# Redesigning a minibinder for a Bacillaceae ankyrin repeat protein

The target is an ankyrin repeat domain-containing protein from Bacillaceae.

Target sequence: MDYLKLLRAENVSGLDEYLETHDVNEEINEQSLLYWAVYENNFAFTQRLIHHGVNINKKDKLGRTALHIACYFGFYDIAELLLQHHAIADDTCFERASKGWDGHYQSEVIDLLREYVQ

Starting minibinder sequence: MTPAERRELERALGGGKPWRRYSLPELIEKLIEALQKYIDAIANGKSEREINDALQDAAEYLQFVIRAIEEQ

Predicted structure:
Amino acid sequence: MDYLKLLRAENVSGLDEYLETHDVNEEINEQSLLYWAVYENNFAFTQRLIHHGVNINKKDKLGRTALHIACYFGFYDIAELLLQHHAIADDTCFERASKGWDGHYQSEVIDLLREYVQ
Amino acid sequence: MTPAERRELERALGGGKPWRRYSLPELIEKLIEALQKYIDAIANGKSEREINDALQDAAEYLQFVIRAIEEQ
């Protein structure tokens, strides 16, 4: 069973089956399962991984968390989901949202982040 | 257009996946620009933080290029 194929097919029931025999915190191509779900902007996979107890604040080799990635790309619904489940809203989140992908200032995500640092 | 309507339109145009919203040549151009900013940051003596930020930006565009190639 191939996680990336499940992710690209958006097969959530297949994800549940995959996680019966695989660690939710495993890495594929040197990135976490959570990284790939967030990178694909896949809300359902992100939510399911959180349900299975994924380490939400795990950093990759560049020091990035899943929330940093969501902030950079402006994935508001995923950022909100991660924050609701205790992802850390740090200064890097604001920096990534301010200097977002393709030069975008991710204002909606910045406003969201401010709600969680109060 | 409301922010929510804009997010919905973005999802419809490429499922919210930035690499699907640009052609491969356009993504390569963005990668080249990001790498040039990284090189210029070193050449201009920018702070370690500014250099690392530029490198992280380049890493993101590189991943988009890779994903776009994989989807062809």
């Amino acid at each position: 069973m191939d996680y990336l194929k499940l992710l690209r097919a958006e097969n959530v029931s297949g994800l549940d089956e995959y996680l019966e025999t695989h660690d939710v915190n495993e890495e594929i191509n040197e990135q976490s399962l959570l990284y790939w779900a967030v990178y694909e902007n896949n809300f359902a996979f992100t939510q399911r991984l959180i349900h299975h107890g994924v380490n939400i604040n795990k950093k990759d080799k560049l020091g990035r968390t899943a929330l940093h990635i969501a902030c950079y790309f402006g994935f508001y619904d995923i950022a909100e989901l991660l924050l609701q489940h205790h992802a850390i809203a740090d200064d890097t989140c604001f920096e990534r949202a301010s200097k977002g992908w393709d030069g975008h200032y991710q204002s909606e995500v910045i406003d969201l982040l401010r709600e969680y640092v109060q | 257009m409301t922010p929510a309507e804009r997010r919905e339109l973005e999802r419809a145009l490429g499922g919210g996946k930035p690499w699907r919203r640009y052609s491969l040549p356009e993504l390569i151009e963005k990668l080249i620009e990001a790498l040039q900013k990284y090189i210029d940051a070193i050449a201009n003596g920018k702070s370690e933080r500014e250099i690392n930020d530029a490198l992280q930006d380049a890493a993101e565009y590189l991943q988009f290029v890779i994903r776009a190639i994989e989807e062809q």

Nothing here comes from measurement: every structure and every outcome is a computed prediction.

## Helix 3 and the loop after helix 1

What are the binder mutations R to H at position 11 and E to I at position 60 likely to do to binding?

Result: Likely nothing, so the starting design remains the parent, the best design so far on which each variant is built. That parent has no reliably modelled placement on the target. In the variant, I60 on helix 3 rests against the target's Y72 and F73, while H11 on helix 1 finds no lasting partner. Isoleucine suits aromatic rings, but that contact does not lift this pair.

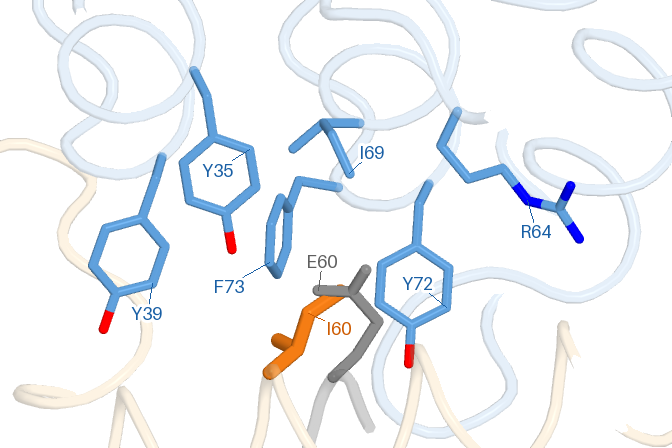
E to I at position 60 near target Y72 and F73, with the old side chain gray, the new one orange and target residues blue. These views use one predicted model apiece and draw its polar contacts as dashes; the text follows the consensus of the predictions, so the two can differ.

What would you expect P to A at position 3 and G to S at position 16 to do to binding strength, if anything?

Result: Probably nothing, and neither is kept. Position 3 lies in the binder's first helix and position 16 in the loop that follows. Neither parent nor variant docks convincingly, so there are no contacts to compare.

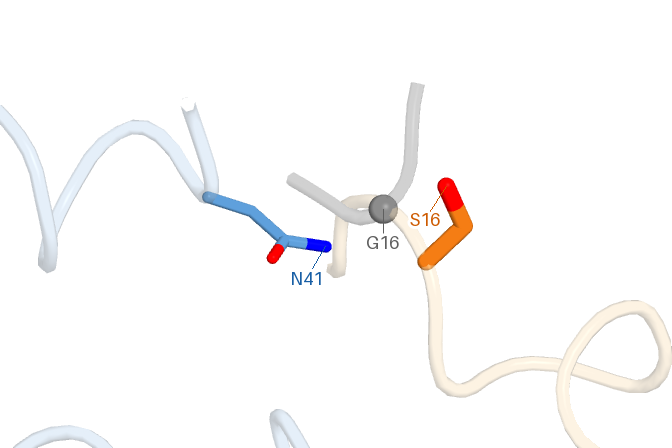
G to S at position 16, with target N41.

Relative to the parent, would A to D at position 59 with E to I at position 60 be expected to raise or lower binding?

Result: Raise it, most likely, and both mutations carry forward. Helix 3 now has a defined seat: D59 lies against target L62 and forms a salt bridge with target R64, while I60 again meets target Y72 and F73. Since I60 brought no gain alongside H11, the new charge pair plausibly matters, though the two mutations are not separated here.

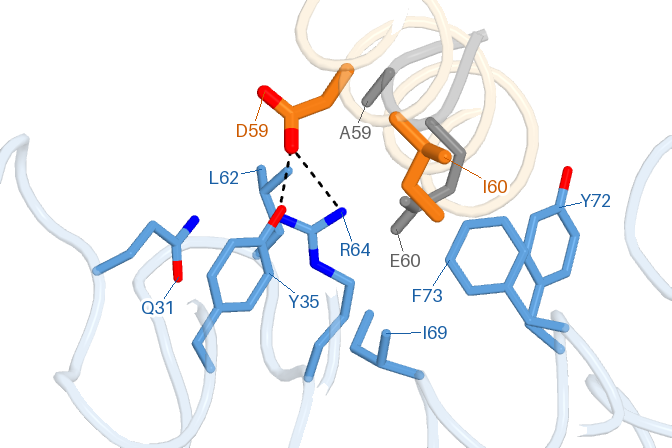
A to D at position 59 and E to I at position 60, with target L62, R64, Y72 and F73.

How should a variant with G to T at position 16 rank against the parent in predicted binding?

Result: Level with the parent, which stays. The loop glycine already hydrogen bonds to target N41 through its backbone. Threonine bonds to the same residue, so it seems to exchange one polar contact for another of similar worth.

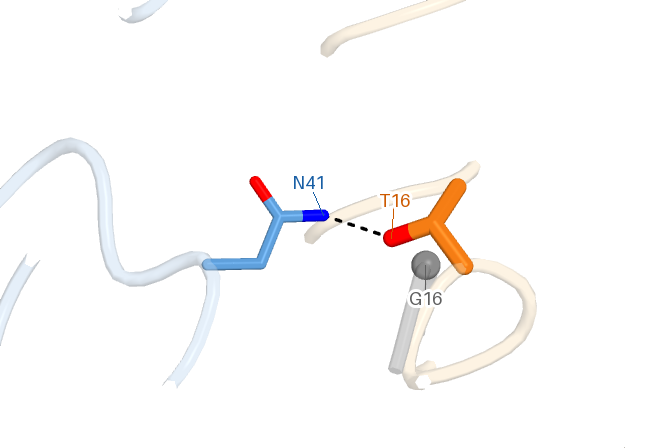
G to T at position 16, beside target N41.

Could N to M at position 52 and E to G at position 70 boost the binder's affinity?

Result: No, binding likely stays level, and the parent is unchanged. Both sites are on helix 3. Residue 52 only grazes target L62, as either asparagine or methionine. Glycine gives up the salt bridge from E70 to target R8, and binder Y61 loses its hydrogen bond to target W101, which suggests that neither contact is essential.

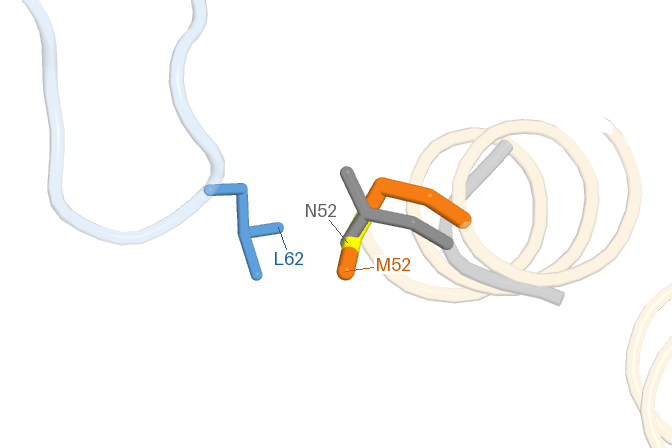
N to M at position 52, beside target L62.

## The loop and its surroundings

What is the expected binding outcome of Y to R at position 22 together with F to Y at position 64?

Result: Likely impaired, so both are dropped. In the parent, loop residue Y22 leans on target W101 and hydrogen bonds to target D102, while F64 on helix 3 sits among target Y39, F73 and W101. The variant has no dependable docked position. Removing a ring from this aromatic cluster or pushing a hydroxyl into it could each be responsible.

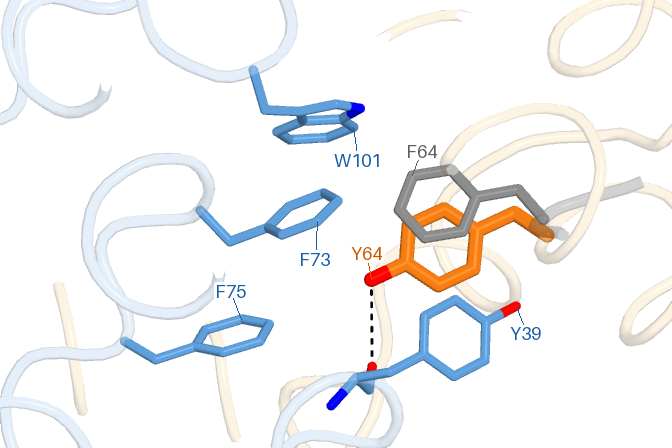
F to Y at position 64, among target Y39, F73, F75 and W101.

What is G to A at position 15 likely to do to binding?

Result: Likely nothing, and glycine stays. Neither residue holds a contact with the target from this loop position. On helix 1, R7 gains a salt bridge to target E108 and R11 settles against target D77, but these additions bring no predicted advantage.

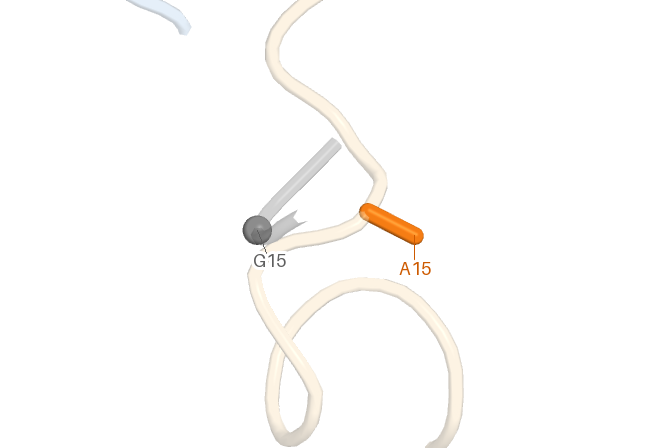
G to A at position 15, with no target residue near enough to draw.

What effect, if any, would you expect from K to R at position 17?

Result: Probably none, so lysine is retained. Both side chains hydrogen bond from the loop to the backbone of target E40, and arginine adds a salt bridge with target E10. Meanwhile binder G16, P18 and Y61 lose contacts with target N41, F75 and W101, respectively. The gain and the losses may cancel.

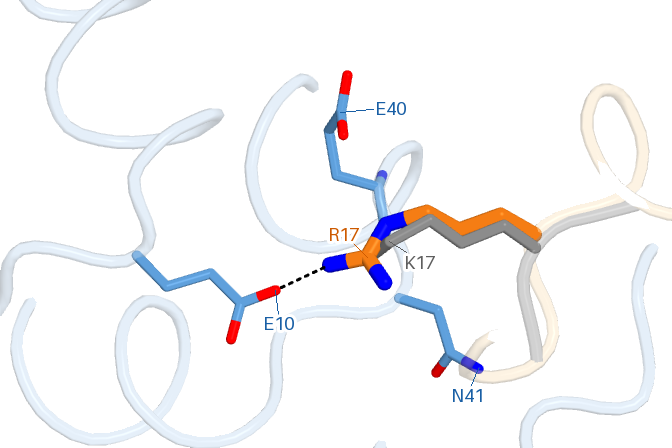
K to R at position 17, with target E10, E40 and N41.

## Along helices 2 and 3

Would D to Y at position 57 be expected to raise or lower binding relative to the parent?

Result: Neither; binding is likely unchanged, and aspartate stays. From helix 3, D57 touches and hydrogen bonds to target Y72 and pairs with the charge of target R96. Tyrosine keeps only the packing. Other shifts may compensate, including a new hydrogen bond from binder Q56 to target R96 and a salt bridge from binder K17 to target E40.

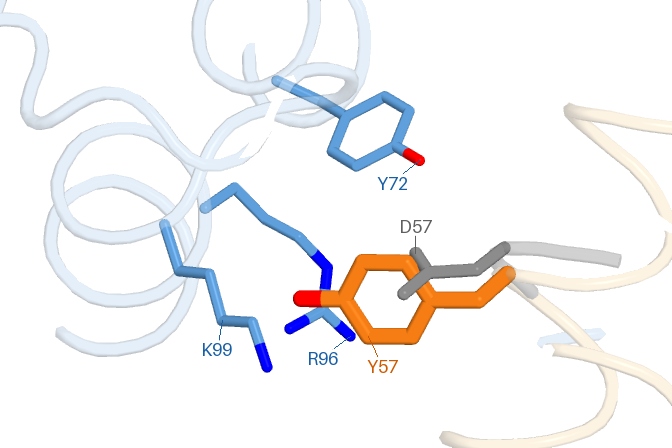
D to Y at position 57, with target Y72, R96 and K99.

Where should a variant with K to E at position 37 and D to S at position 53 rank in predicted binding?

Result: Above the parent, which it replaces. K37 on helix 2 has no stable partner, whereas E37 forms a salt bridge with target K99. On helix 3, D53 only brushes target R96, whereas S53 hydrogen bonds to it. Turning a positive charge negative near a target lysine makes chemical sense, but either mutation could supply the gain, which comes despite binder P18 leaving target F75.

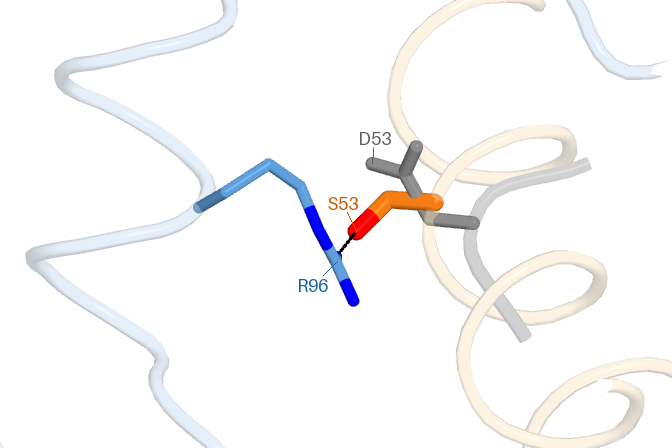
D to S at position 53, beside target R96.

Could I to T at position 60 tighten binding?

Result: No, binding likely stays level, and isoleucine is kept. Threonine preserves the packing against target Y72 and F73, and its backbone hydrogen bonds to target Y39. Both side chains are compact and branch close to the backbone, so shape may count for more here than being wholly nonpolar.

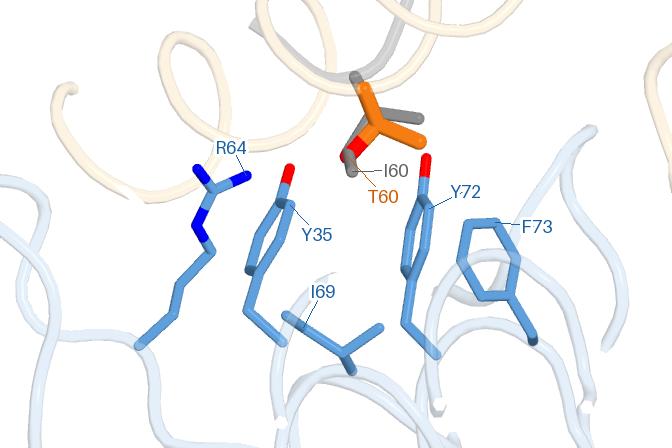
I to T at position 60, with target Y35, I69, Y72 and F73.

What binding outcome is expected for D to V at position 59?

Result: Likely impaired relative to the parent, so D59 remains. Valine cannot form the salt bridge with target R64 and scarcely reaches either that residue or target L62. Binder S53 also loses its hydrogen bond to target R96, and added loop packing does not make up the difference. This single mutation supports the idea that position 59 needs its negative charge.

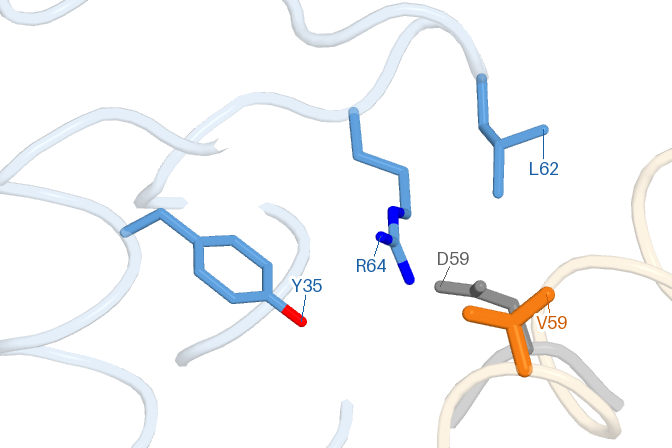
D to V at position 59, with target Y35, L62 and R64.

Would R to N at position 49 with I to W at position 60 be expected to raise or lower binding?

Result: Lower it, most likely, and neither is adopted. N49 on helix 3 lacks the arginine's salt bridge to target E95, and the bridge from binder E37 to target K99 also disappears. Tryptophan reaches beyond target Y72 and F73 to Y35, Y39, R64 and I69. Touching more residues need not mean fitting better: its bulk may displace the helix, though the lost bridges could also explain the decline.

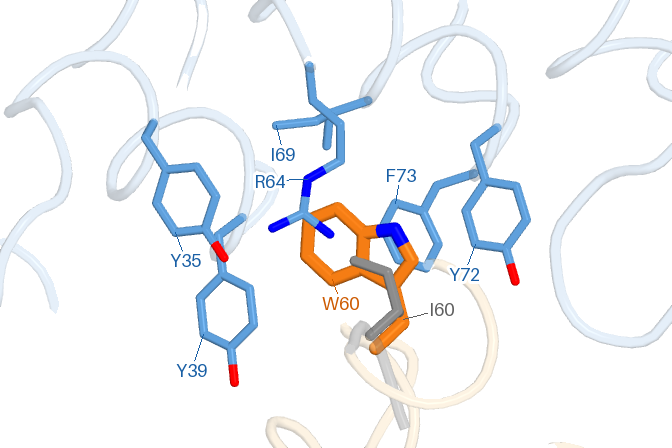
I to W at position 60, among target Y35, Y39, R64, I69, Y72 and F73.

## Around target Y39, E40 and N41

How should R to M at position 49 with R to Y at position 67 rank against the parent in modelled binding?

Result: Level with it, so both arginines stay. M49 gives up the salt bridge to target E95. Late in helix 3, R67 bridges to target E40 but also lies against the like charge of target R8; tyrosine instead packs against target W36, Y39 and E40. That packing, and new hydrogen bonds from binder S53 to target E95 and K99, may offset the missing bridges.

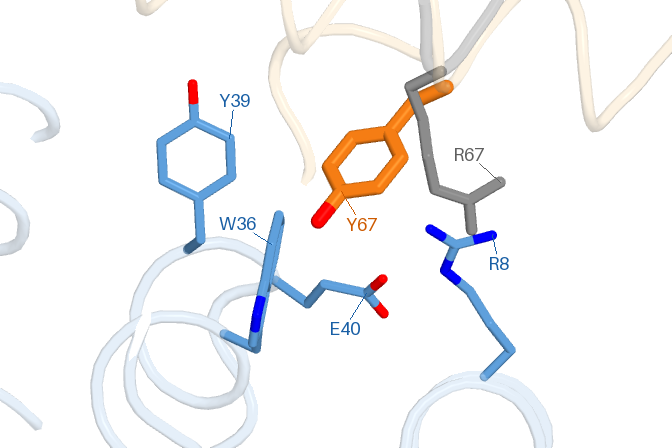
R to Y at position 67, with target R8, W36, Y39 and E40.

Could G to D at position 16 boost affinity for the target?

Result: Yes, it likely does, and D16 joins the parent. Glycine at this stage only skims target F75, while aspartate hydrogen bonds to target N41. Threonine made such a bond without benefit, but in an earlier parent whose glycine already reached N41. Restoring a missing link may be what helps, or the negative charge may contribute.

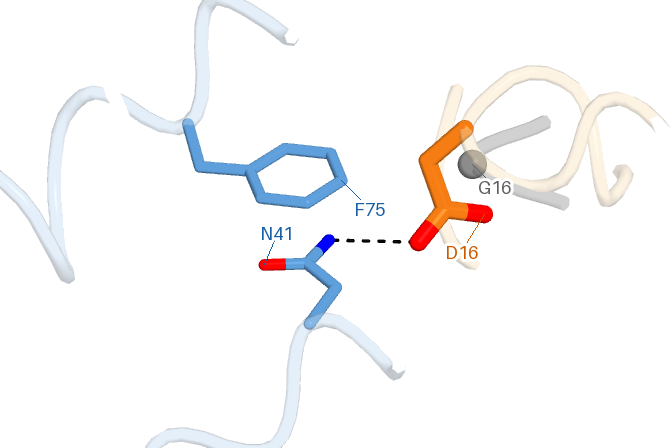
G to D at position 16, with target N41 and F75.

What is the expected outcome of R to F at position 67?

Result: Binding is likely much impaired, and arginine stays. Phenylalanine rests on target Y39 but forfeits the salt bridge to target E40. Binder W19 also parts from target Y39, and binder Q63 from target Y35. Tyrosine, tolerated in a different background, still touched E40, so this site may need a side chain with a polar tip that stays against that glutamate.

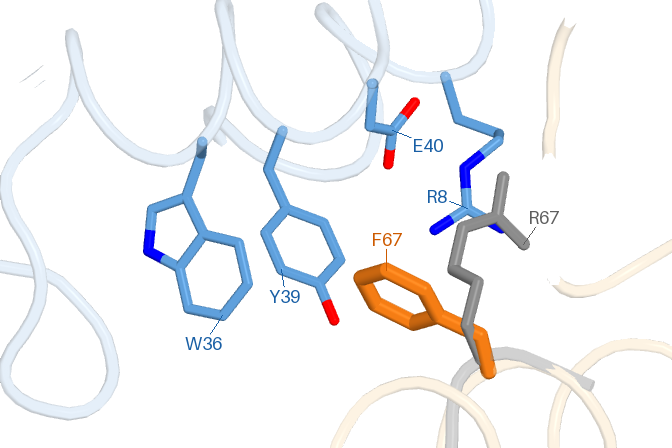
R to F at position 67, with target R8, W36, Y39 and E40.

## Helix 1 and the target's aromatic surface

What are P to Y at position 3 and P to T at position 18 likely to do to binding?

Result: Likely diminish it, so both prolines remain. P3 lightly touches target E108, whereas Y3 lies on target Y76 and D77, and binder R7 loses its hold on target Y76 and E108. In the loop, T18 meets target W101 as proline does, but D16 loses its bond to target N41. Tyrosine may crowd out R7, or the loop may slacken without its rigid proline.

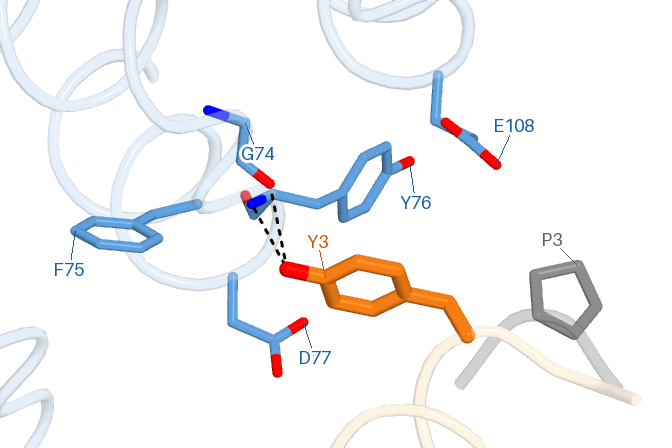
P to Y at position 3, with target Y76, D77 and E108.

What would you expect F to Y at position 64 and E to M at position 70 to do to binding strength?

Result: Probably weaken it greatly, and the pair is discarded. Y64 keeps the phenylalanine's contacts with target Y39, F73 and W101, while M70 loses the salt bridge to target R8 and binder W19 leaves target Y39. Losing that bridge was tolerated with G70, and both Y64 variants fare poorly. Suspicion therefore falls on the added hydroxyl, although it is never tested alone.

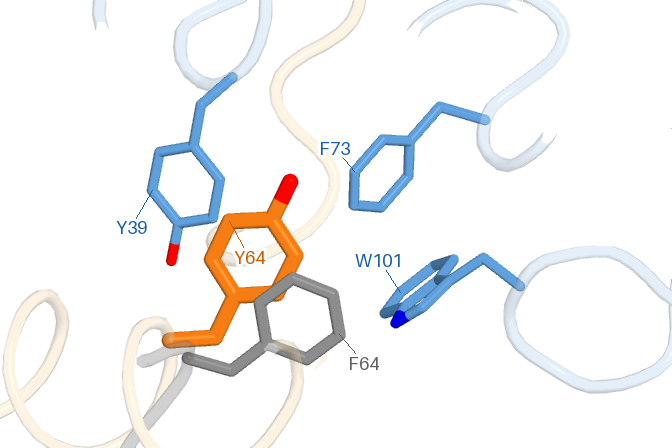
F to Y at position 64, with target Y39, F73 and W101.

Relative to the parent, would F to A at position 64 be expected to raise or lower binding?

Result: Raise it, most likely, and alanine is kept. It retains the backbone hydrogen bond to target Y39 and the contact with target W101, but no longer packs against target Y39 or F73. Binder P18 now lies against target F73 and F75, D16 bonds to target N41 through its backbone instead, and Q63 releases target Y35. A smaller residue may let the loop settle more snugly onto the aromatic surface.

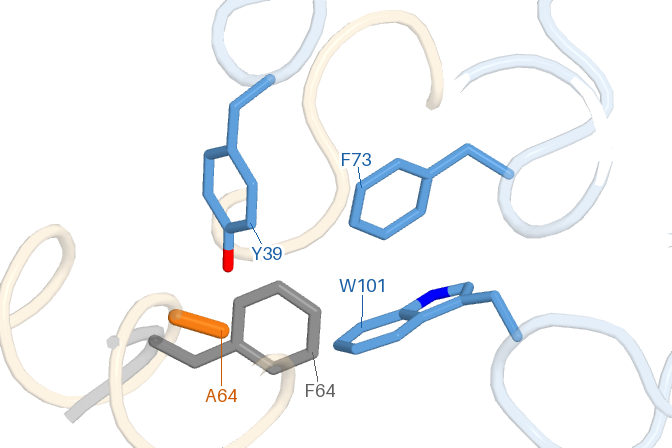
F to A at position 64, with target Y39, F73 and W101.

## The whole interface

This last variant is the best overall, with a confidently modelled interface and predicted binding far better than that of the starting design. Its new residues are D16, E37, S53, D59, I60 and A64.

Final sequence: MTPAERRELERALGGDKPWRRYSLPELIEKLIEALQEYIDAIANGKSEREINSALQDADIYLQAVIRAIEEQ

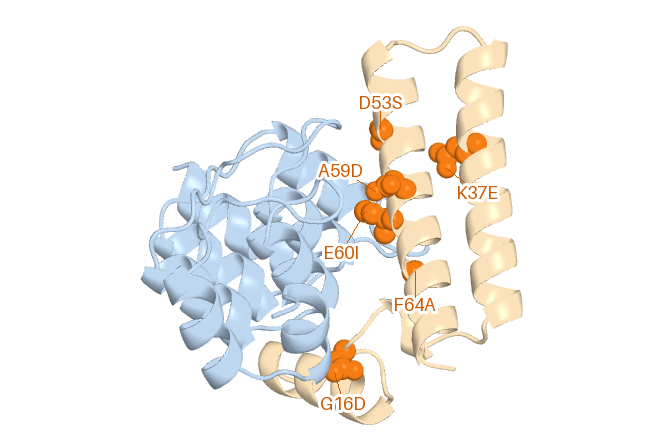
The final complex, with the target pale blue, the binder pale orange and the side chains that differ from the start as orange spheres.

The predictions favor compact binder side chains against the target's aromatic patch of Y39, Y72, F73 and W101: isoleucine or threonine at position 60, and alanine at 64. The binder's loop completes the packing with P18, W19 and Y22, and aspartate is preferred at position 16, next to target N41.

Around that patch, they favor matched charges and hydrogen bonds. The clearest case is binder D59 opposite target R64. Binder E37 and S53, tested only together, engage target K99 and R96, and position 67 does well with arginine, or possibly tyrosine, against target E40. The salt bridges from binder positions 49, 57 and 70 appear more replaceable.

The predictions argue against valine at binder position 59 and especially phenylalanine at 67. On the less direct evidence of paired mutations, they also discourage tryptophan at 60, tyrosine at 64 or 3, threonine at 18 and arginine at 22.